The target was AER142Wp from Eremothecium, or possibly one domain of it.

Target sequence: MSQKALGEFFGPRTVYFVIGKVYQKGHFANRIVEWFVRRELPVVPVSPHGGAMTVASNAERTLQIQPDLRSAIDALAGSDYENVSVVFVTPPAVSLTLLSELRELRLPLRGVWFQPGAWDSKCTQYGETGLGLPANRVITDCVLVNGDMNYQRSQVKL

Starting minibinder: NIKIDNIKDIKDKKTVKKLLKEIIKEYKEKYKKGEPLLLSEIINVEDEEVKKSKLGKLVSNFYEYLPWIIKKGDEDFVIDQFIDIYF

Modelled complex:
């Protein structure tokens, strides 16, 4: 098994934010939200576009898209969660701005996951030095390819 | 050799995909010879309109990924995600 797929992005009592063009059917951000829904993982789609999105699983489901990080956090009110992990499907400059916002909001972060094209060295450096995340919680990979391996291994540790 | 003369005018995803594939091909060929591929060989790094363009930003970021892409494999899947994020 590749050690690159082993990370601590997934964990107990964790909610997942997916940030990007989640409203556009067929785009990777939309497909990644679907990936979480099909696995019954608690996911919050985030985009300034707002609105709603549909996901095909056993049945069609409608999810509300939160327009910003504050709204996404507010949507978790009353939920039994300890921390948040974030998937970035955004250009690197946008990803970096969002990382700065996560720090300012003092969100209890578990991990960050950058899709191909969503990161540069500034983003990964900020995750480690600016947010203080260990390297195995700053992921540069594709959820659709290695998300299952990462998720399954997090469950075995129990 | 790959030099993109009209980078600011290219908005067709299929053409962008072809260009990114050519960048990977040229990178691999030079890598085998122990030669670097310079970003200035691909785009005009001094042109402000190129620097501001979506494609210019995409190519510049993709260029930094080349060592990672070679190790990862599945280059078409990586290219598709770059295009999706930027376009």
């Amino acid at each position: 098994m590749s050690q690159k797929a082993l990370g601590e992005f997934f964990g107990p009592r964790t909610v997942y934010f997916v940030i990007g063009k989640v409203y556009q059917k067929g785009h990777f951000a939309n497909r990644i939200v679907e990936w979480f829904v099909r696995r019954e993982l608690p996911v919050v789609p985030v985009s300034p576009h707002g609105g709603a999105m549909t996901v095909a699983s056993n049945a069609e489901r409608t999810l509300q898209i939160q327009p910003d990080l504050r709204s996404a956090i507010d949507a978790l009110a009353g939920s039994d969660y300890e921390n948040v992990s974030v998937v970035f499907v955004t250009p690197p400059a946008v990803s970096l701005t969002l990382l700065s916002e996560l720090r300012e909001l003092r969100l209890p972060l578990r991990g960050v996951w950058f899709q191909p094209g969503a990161w540069d060295s500034k983003c990964t450096q900020y995750g480690e030095t600016g947010l203080g995340l260990p390297a195995n919680r700053v992921i540069t990979d594709c959820v659709l390819v290695n998300g299952d391996m990462n998720y399954q291994r997090s469950q075995v540790k129990l | 050799n790959i030099k993109i003369d009209n980078i600011k005018d290219i908005k067709d995803k299929k053409t962008v995909k072809k260009l990114l594939k050519e960048i990977i091909k040229e990178y691999k060929e030079k890598y085998k010879k122990g030669e670097p591929l310079l970003l200035s060989e691909i785009i005009n790094v001094e042109d402000e309109e190129v620097k501001k363009s979506k494609l210019g930003k995409l190519v510049s970021n993709f260029y930094e990924y080349l060592p990672w892409i070679i190790k990862k494999g599945d280059e078409d899947f990586v290219i598709d995600q770059f295009i999706d994020i930027y376009f």

All structures and outcomes here were computed by comparing modelled interfaces, and none was measured.

## Step 1: p.Glu64Ser

Glu64, in binder helix 3, only grazed the target's Asp120. The predicted takeaway for p.Glu64Ser was that binding held steady. Serine made no lasting contact, suggesting that the glutamate had contributed little. The starting sequence remained the working design.

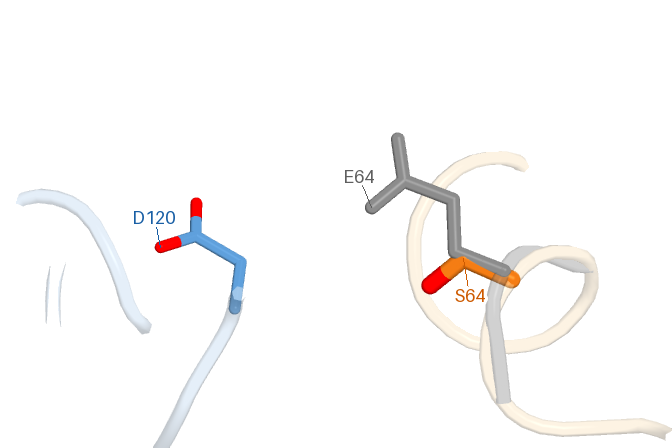
The p.Glu64Ser site beside target Asp120, with the old side chain gray, the new one orange and target residues blue. Only one of the repeated predictions is pictured each time, with dashes for its possible hydrogen bonds; the text follows the consensus of the predictions, so the two can differ.

## Step 2: p.Asp80His

Asp80, in binder helix 4, rested against the target's Phe28. The p.Asp80His variant seemed, in the model, to bind less strongly than the working design. Histidine also lay against Phe28, so the contacts did not explain the loss. Asp80 stayed.

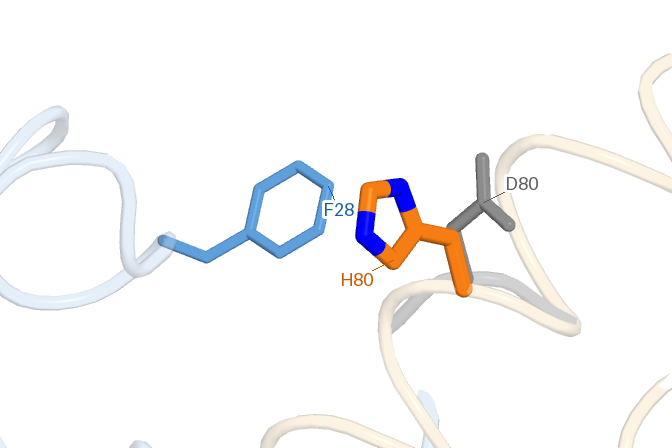
The p.Asp80His mutation beside target Phe28.

## Step 3: p.Gln81Tyr + p.Ile85Met

In helix 4, Gln81 touched target Phe28 and Pro116 and hydrogen-bonded to Gln115, while Ile85 nestled against target Val89, Thr90, Pro91, Gly117 and Ala118. Taken together, the mutations appeared to disfavor predicted binding heavily. No reliable placement of the binder emerged. Lost hydrogen bonding or a poorer fit could have been responsible, but neither mutation could be singled out. Both were dropped.

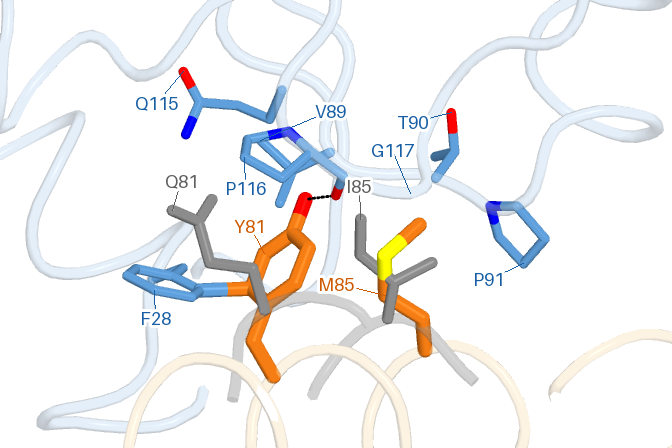
The p.Gln81Tyr + p.Ile85Met sites with target Phe28, Val89 to Pro91 and Gln115 to Gly117.

## Step 4: p.Asn61Glu

Asn61, in helix 3, brushed target Pro92, Gly117, Trp119 and Asp120. This mutation pushed predicted binding downward. The binder sat differently, with Glu61 forming a salt bridge to target Lys21 and touching Pro91. The new charge pair apparently did not make up for leaving the earlier arrangement, and Asn61 was retained.

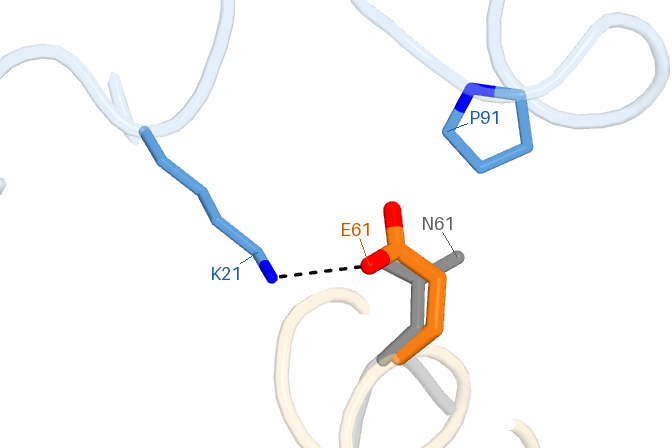
The p.Asn61Glu mutation near target Lys21 and Pro91, with the old binder laid onto the new pose.

## Step 5: p.Glu64Arg + p.Phe87Gln

Glu64 lay at the fringe of target Asp120, and the binder's terminal Phe87 hydrogen-bonded through its backbone to target Lys21. With both changed, the modelled hold on the target was looser. Arg64 found no stable partner, and Gln87 kept the backbone bond. The contacts offered no explanation, and neither mutation was kept.

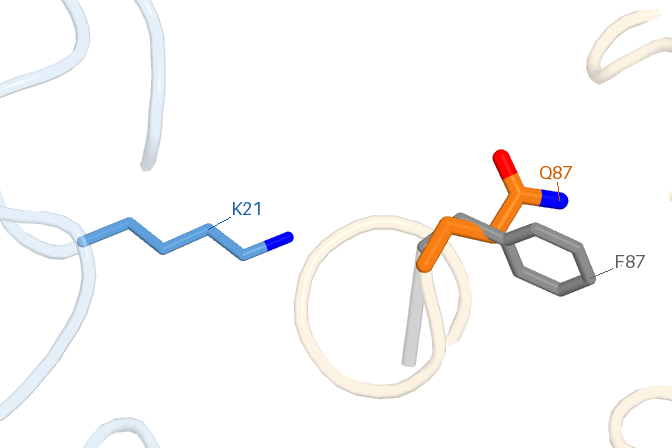
The p.Phe87Gln mutation beside target Lys21.

## Step 6: p.Gln81Ile

Gln81 combined packing against target Phe28 and Pro116 with a hydrogen bond to Gln115. For p.Gln81Ile, the prediction was that binding deteriorated sharply. The model could not settle on a position for the binder. Isoleucine, like the earlier tyrosine, lacks glutamine's slim, amide-tipped shape, which probably let it pack and hydrogen-bond at once. Gln81 stayed.

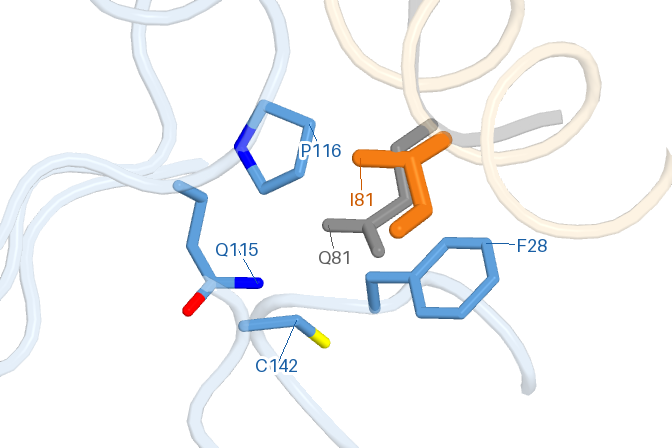
The p.Gln81Ile site with target Phe28, Gln115, Pro116 and Cys142.

## Step 7: p.Lys72Leu

Lys72, in helix 3, formed a salt bridge with the target's Asp141. The leucine variant was predicted to bind far less strongly than the working design. Its docking was too uncertain to assign contacts. Leucine cannot pair with a carboxylate, so the salt bridge had probably been an anchor. The mutation was discarded.

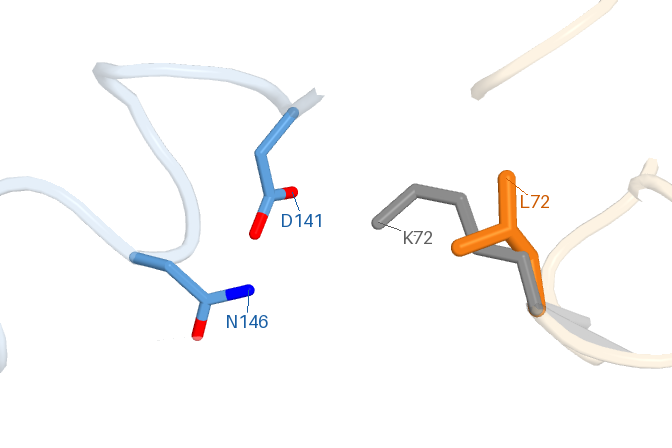
The p.Lys72Leu variant laid onto the earlier design's pose, near target Asp141 and Asn146.

## Step 8: p.Phe77Leu + p.Asp84Leu

In helix 4, Phe77 covered target Phe28, Cys142, Leu144 and Val145. Asp84 lay against target His27 and Phe28, hydrogen-bonding to His27 and the Phe28 backbone. As a pair, the mutations appeared strongly unfavorable to modelled binding. Leu77 reached only Phe28, and Leu84 kept its packing but lost both bonds. Either loss might have outweighed a new bond from binder Asn61 to the target's Trp119 backbone. The pair was set aside.

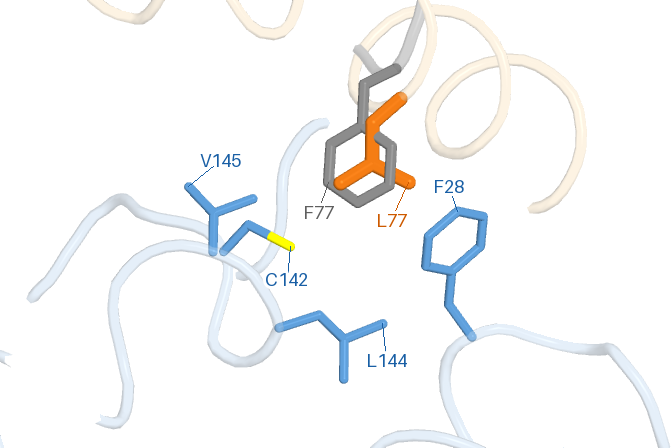
The p.Phe77Leu mutation with target Phe28, Cys142, Leu144 and Val145.

## Step 9: p.Phe77Ile

Phe77 spanned the hydrophobic patch of target Phe28, Cys142, Leu144 and Val145. Replacing it with isoleucine pushed predicted binding upward. Ile77 touched only Phe28 and Val145, so broader contact was not the reason. Its compact shape may have fitted better while still reaching Val145, which leucine had missed. This became the working design.

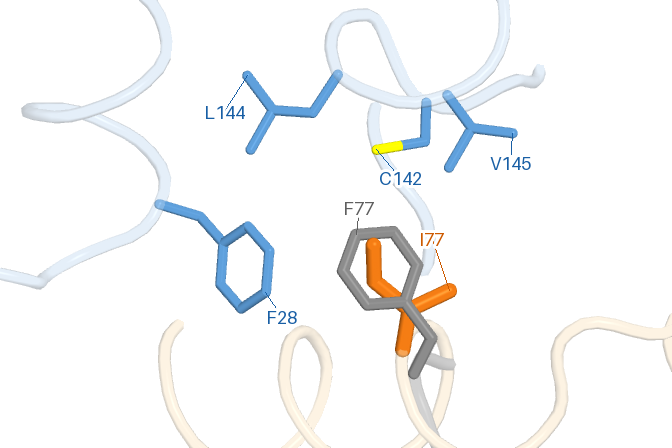
The p.Phe77Ile mutation with target Phe28, Cys142, Leu144 and Val145.

## Step 10: p.Ile85Met

Ile85 sat among target Val89, Thr90, Pro91, Gly117 and Ala118. With methionine there, the computed hold was looser. Met85 touched the same residues, but binder Tyr86 lost target Pro92, and binder Phe87 lost its backbone bond to target Lys21. The longer side chain may have displaced the binder's tail. Ile85 stayed. The milder loss suggested that p.Gln81Tyr had contributed in step 3, although the background differed.

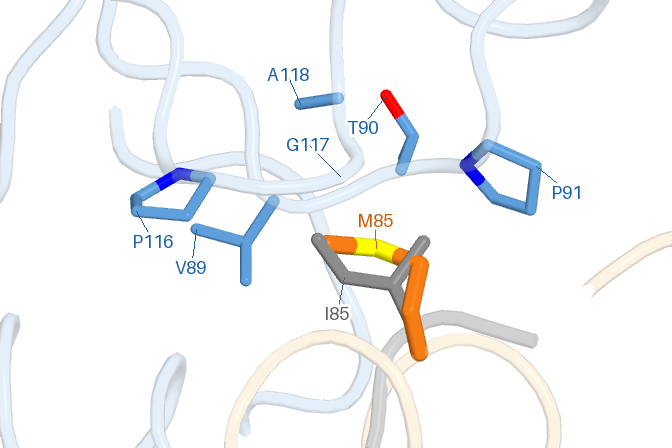
The p.Ile85Met mutation with target Val89 to Pro91 and Pro116 to Ala118.

## Step 11: p.Val78Ala

Val78, in helix 4, leaned on the target's Pro116. The takeaway for p.Val78Ala was that predicted binding deteriorated. Alanine still met Pro116, and binder Trp68 gained contact with target Thr140, but a lone methyl group probably filled the space less well. Val78 was retained.

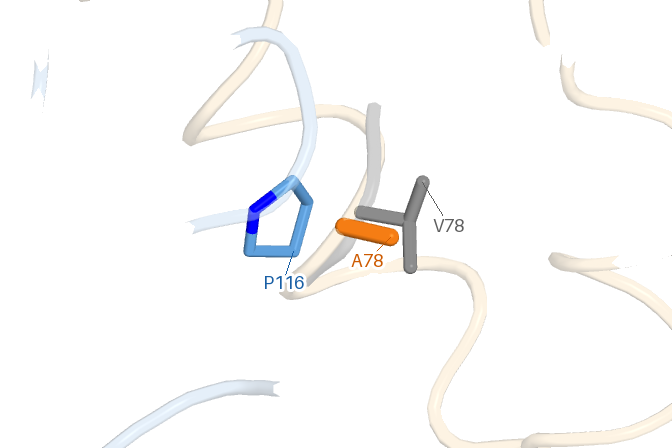
The p.Val78Ala mutation beside target Pro116.

## Step 12: p.Tyr65Lys + p.Asp84Lys

Tyr65, in helix 3, lay over target Pro116, Gly117 and Trp119, hydrogen-bonding to the latter two. Asp84 touched and hydrogen-bonded to target His27 and Phe28. The double variant was expected to bind much less strongly than the working design. Lys65 kept only packing against Trp119, while Lys84 kept its packing and its backbone bond to His27 but lost the bond to the Phe28 backbone. Missing hydrogen bonds at either site were a plausible cause. Neither lysine was carried forward.

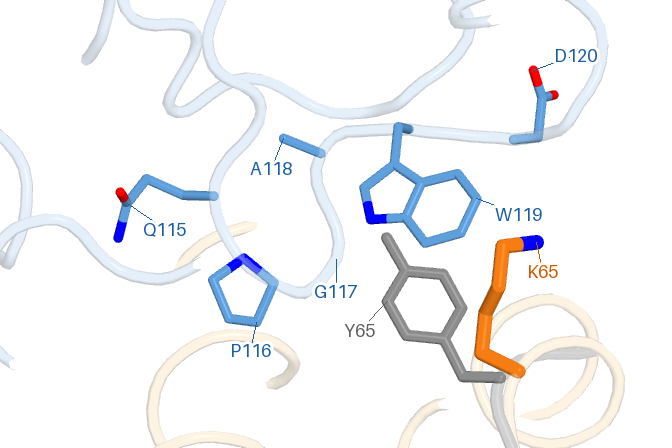
The p.Tyr65Lys mutation beside target residues Gln115 to Asp120.

## Step 13: p.Asp74Phe

Asp74, in the loop between binder helices 3 and 4, made only glancing contact with target Val145. On its own, p.Asp74Phe appeared to favor binding in the model. The ring settled against target Cys142 and Val145, and binder Trp68 gained packing and a hydrogen bond with target Thr140. A nonpolar ring probably suited this patch better than a carboxylate. Phe74 joined Ile77 in the working design.

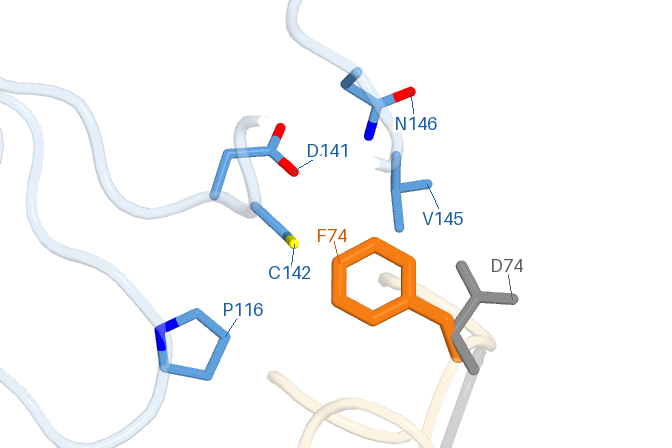
The p.Asp74Phe mutation with target Pro116, Asp141, Cys142, Val145 and Asn146.

## Step 14: p.Val78Ile

Val78 rested on target Pro116. Lengthening it to isoleucine moved predicted binding essentially nowhere. Ile78 made the same contact, suggesting that valine already supplied enough bulk. The working design kept Val78.

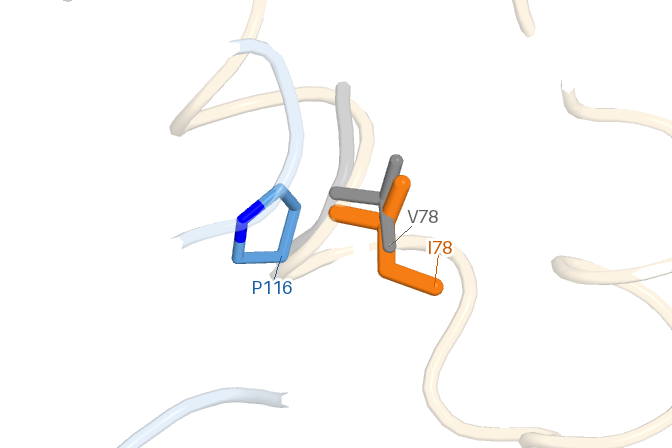
The p.Val78Ile mutation beside target Pro116.

## Step 15: p.Phe74Arg

Phe74 covered target Cys142 and Val145. With arginine in its place, the predicted hold was looser. Arg74 touched only Val145, and binder Trp68 lost its contacts with target Trp119 and Thr140. Both charges had now fared worse than phenylalanine, suggesting that a hydrophobic group here also helped seat Trp68. Phe74 stayed.

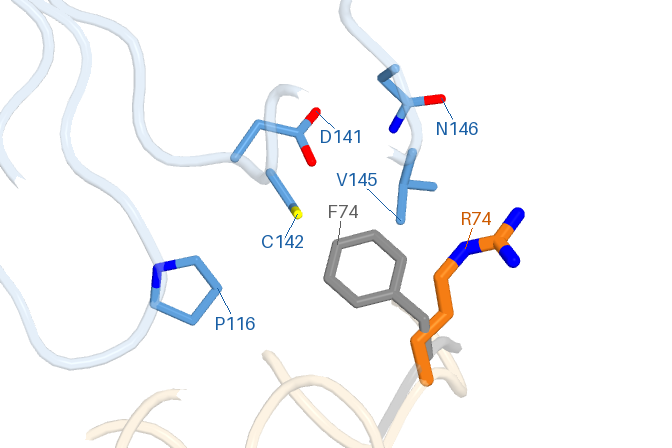
The p.Phe74Arg mutation with target Pro116, Asp141, Cys142, Val145 and Asn146.

## Step 16: p.Tyr65Gln + p.Pro67Asp

Tyr65 contacted target Pro116, Gly117 and Trp119, whereas Pro67, also in helix 3, had no consistent target partner. For this pair, predicted binding improved. Gln65 packed against Trp119 and, unlike the earlier lysine, kept a hydrogen bond to its backbone. Asp67 made no lasting contact, but binder Lys72 gained a bond to the target's Thr140 backbone. Removing proline may have relaxed the helix, or glutamine may have fitted better; their contributions could not be separated. Both were kept.

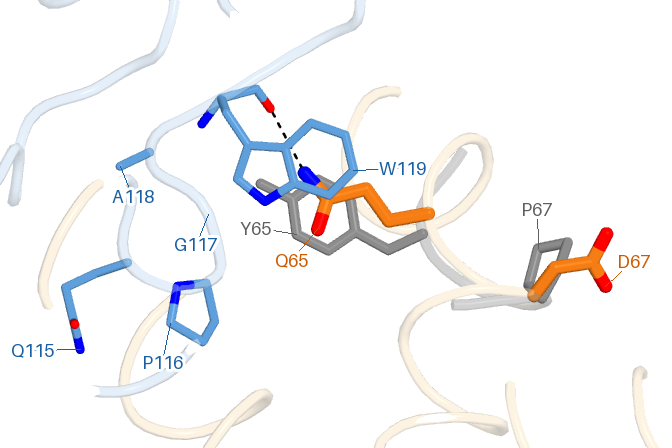
The p.Tyr65Gln + p.Pro67Asp mutations with target residues Gln115 to Trp119.

## The resulting design

The best design carried p.Tyr65Gln + p.Pro67Asp + p.Asp74Phe + p.Phe77Ile. It was predicted to bind far better than the starting sequence, with a confidently modelled interface.

Final sequence: NIKIDNIKDIKDKKTVKKLLKEIIKEYKEKYKKGEPLLLSEIINVEDEEVKKSKLGKLVSNFYEQLDWIIKKGFEDIVIDQFIDIYF

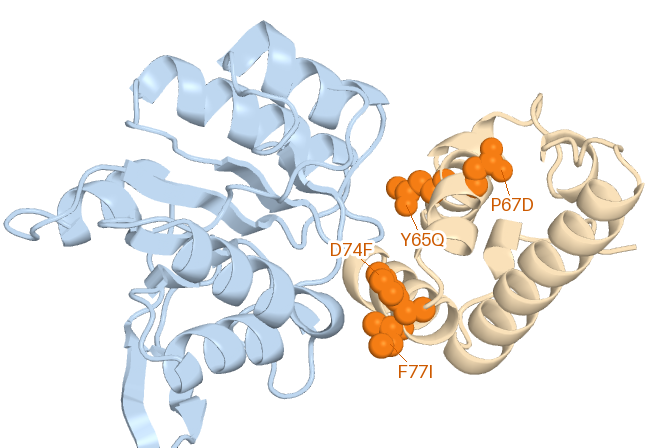
The whole final complex, with the target pale blue, the binder pale orange and side chains that differ from the start as orange spheres.

## What the target wanted

The predictions favored a binder whose helices 3 and 4 combined polar anchors with well-fitted hydrophobic groups. The clearest anchors were Lys72, paired with target Asp141, and Gln81, bonded to target Gln115. Aliphatic replacement of either was very costly. Hydrogen bonding from position 65 to the target's Trp119 backbone, and from Asp84 to target His27 and Phe28, also looked worth preserving, though those positions were changed only in pairs.

For packing, the models preferred phenylalanine at 74 and isoleucine at 77 against the target patch around Phe28, Cys142 and Val145. They favored valine or isoleucine at 78 against target Pro116, and isoleucine at 85 between the target's Val89–Pro91 and Gly117–Ala118 loops. Binder Trp68, Phe82 and Tyr86 added aromatic contacts but were never varied, while position 64 tolerated serine.

The predictions argued against a charge at 74, alanine at 78, methionine at 85, histidine at 80 and glutamate at 61. They also cautioned against judging by contacts alone: the Glu61 salt bridge came with weaker modelled binding, while Ile77 did better than phenylalanine despite touching less of the target.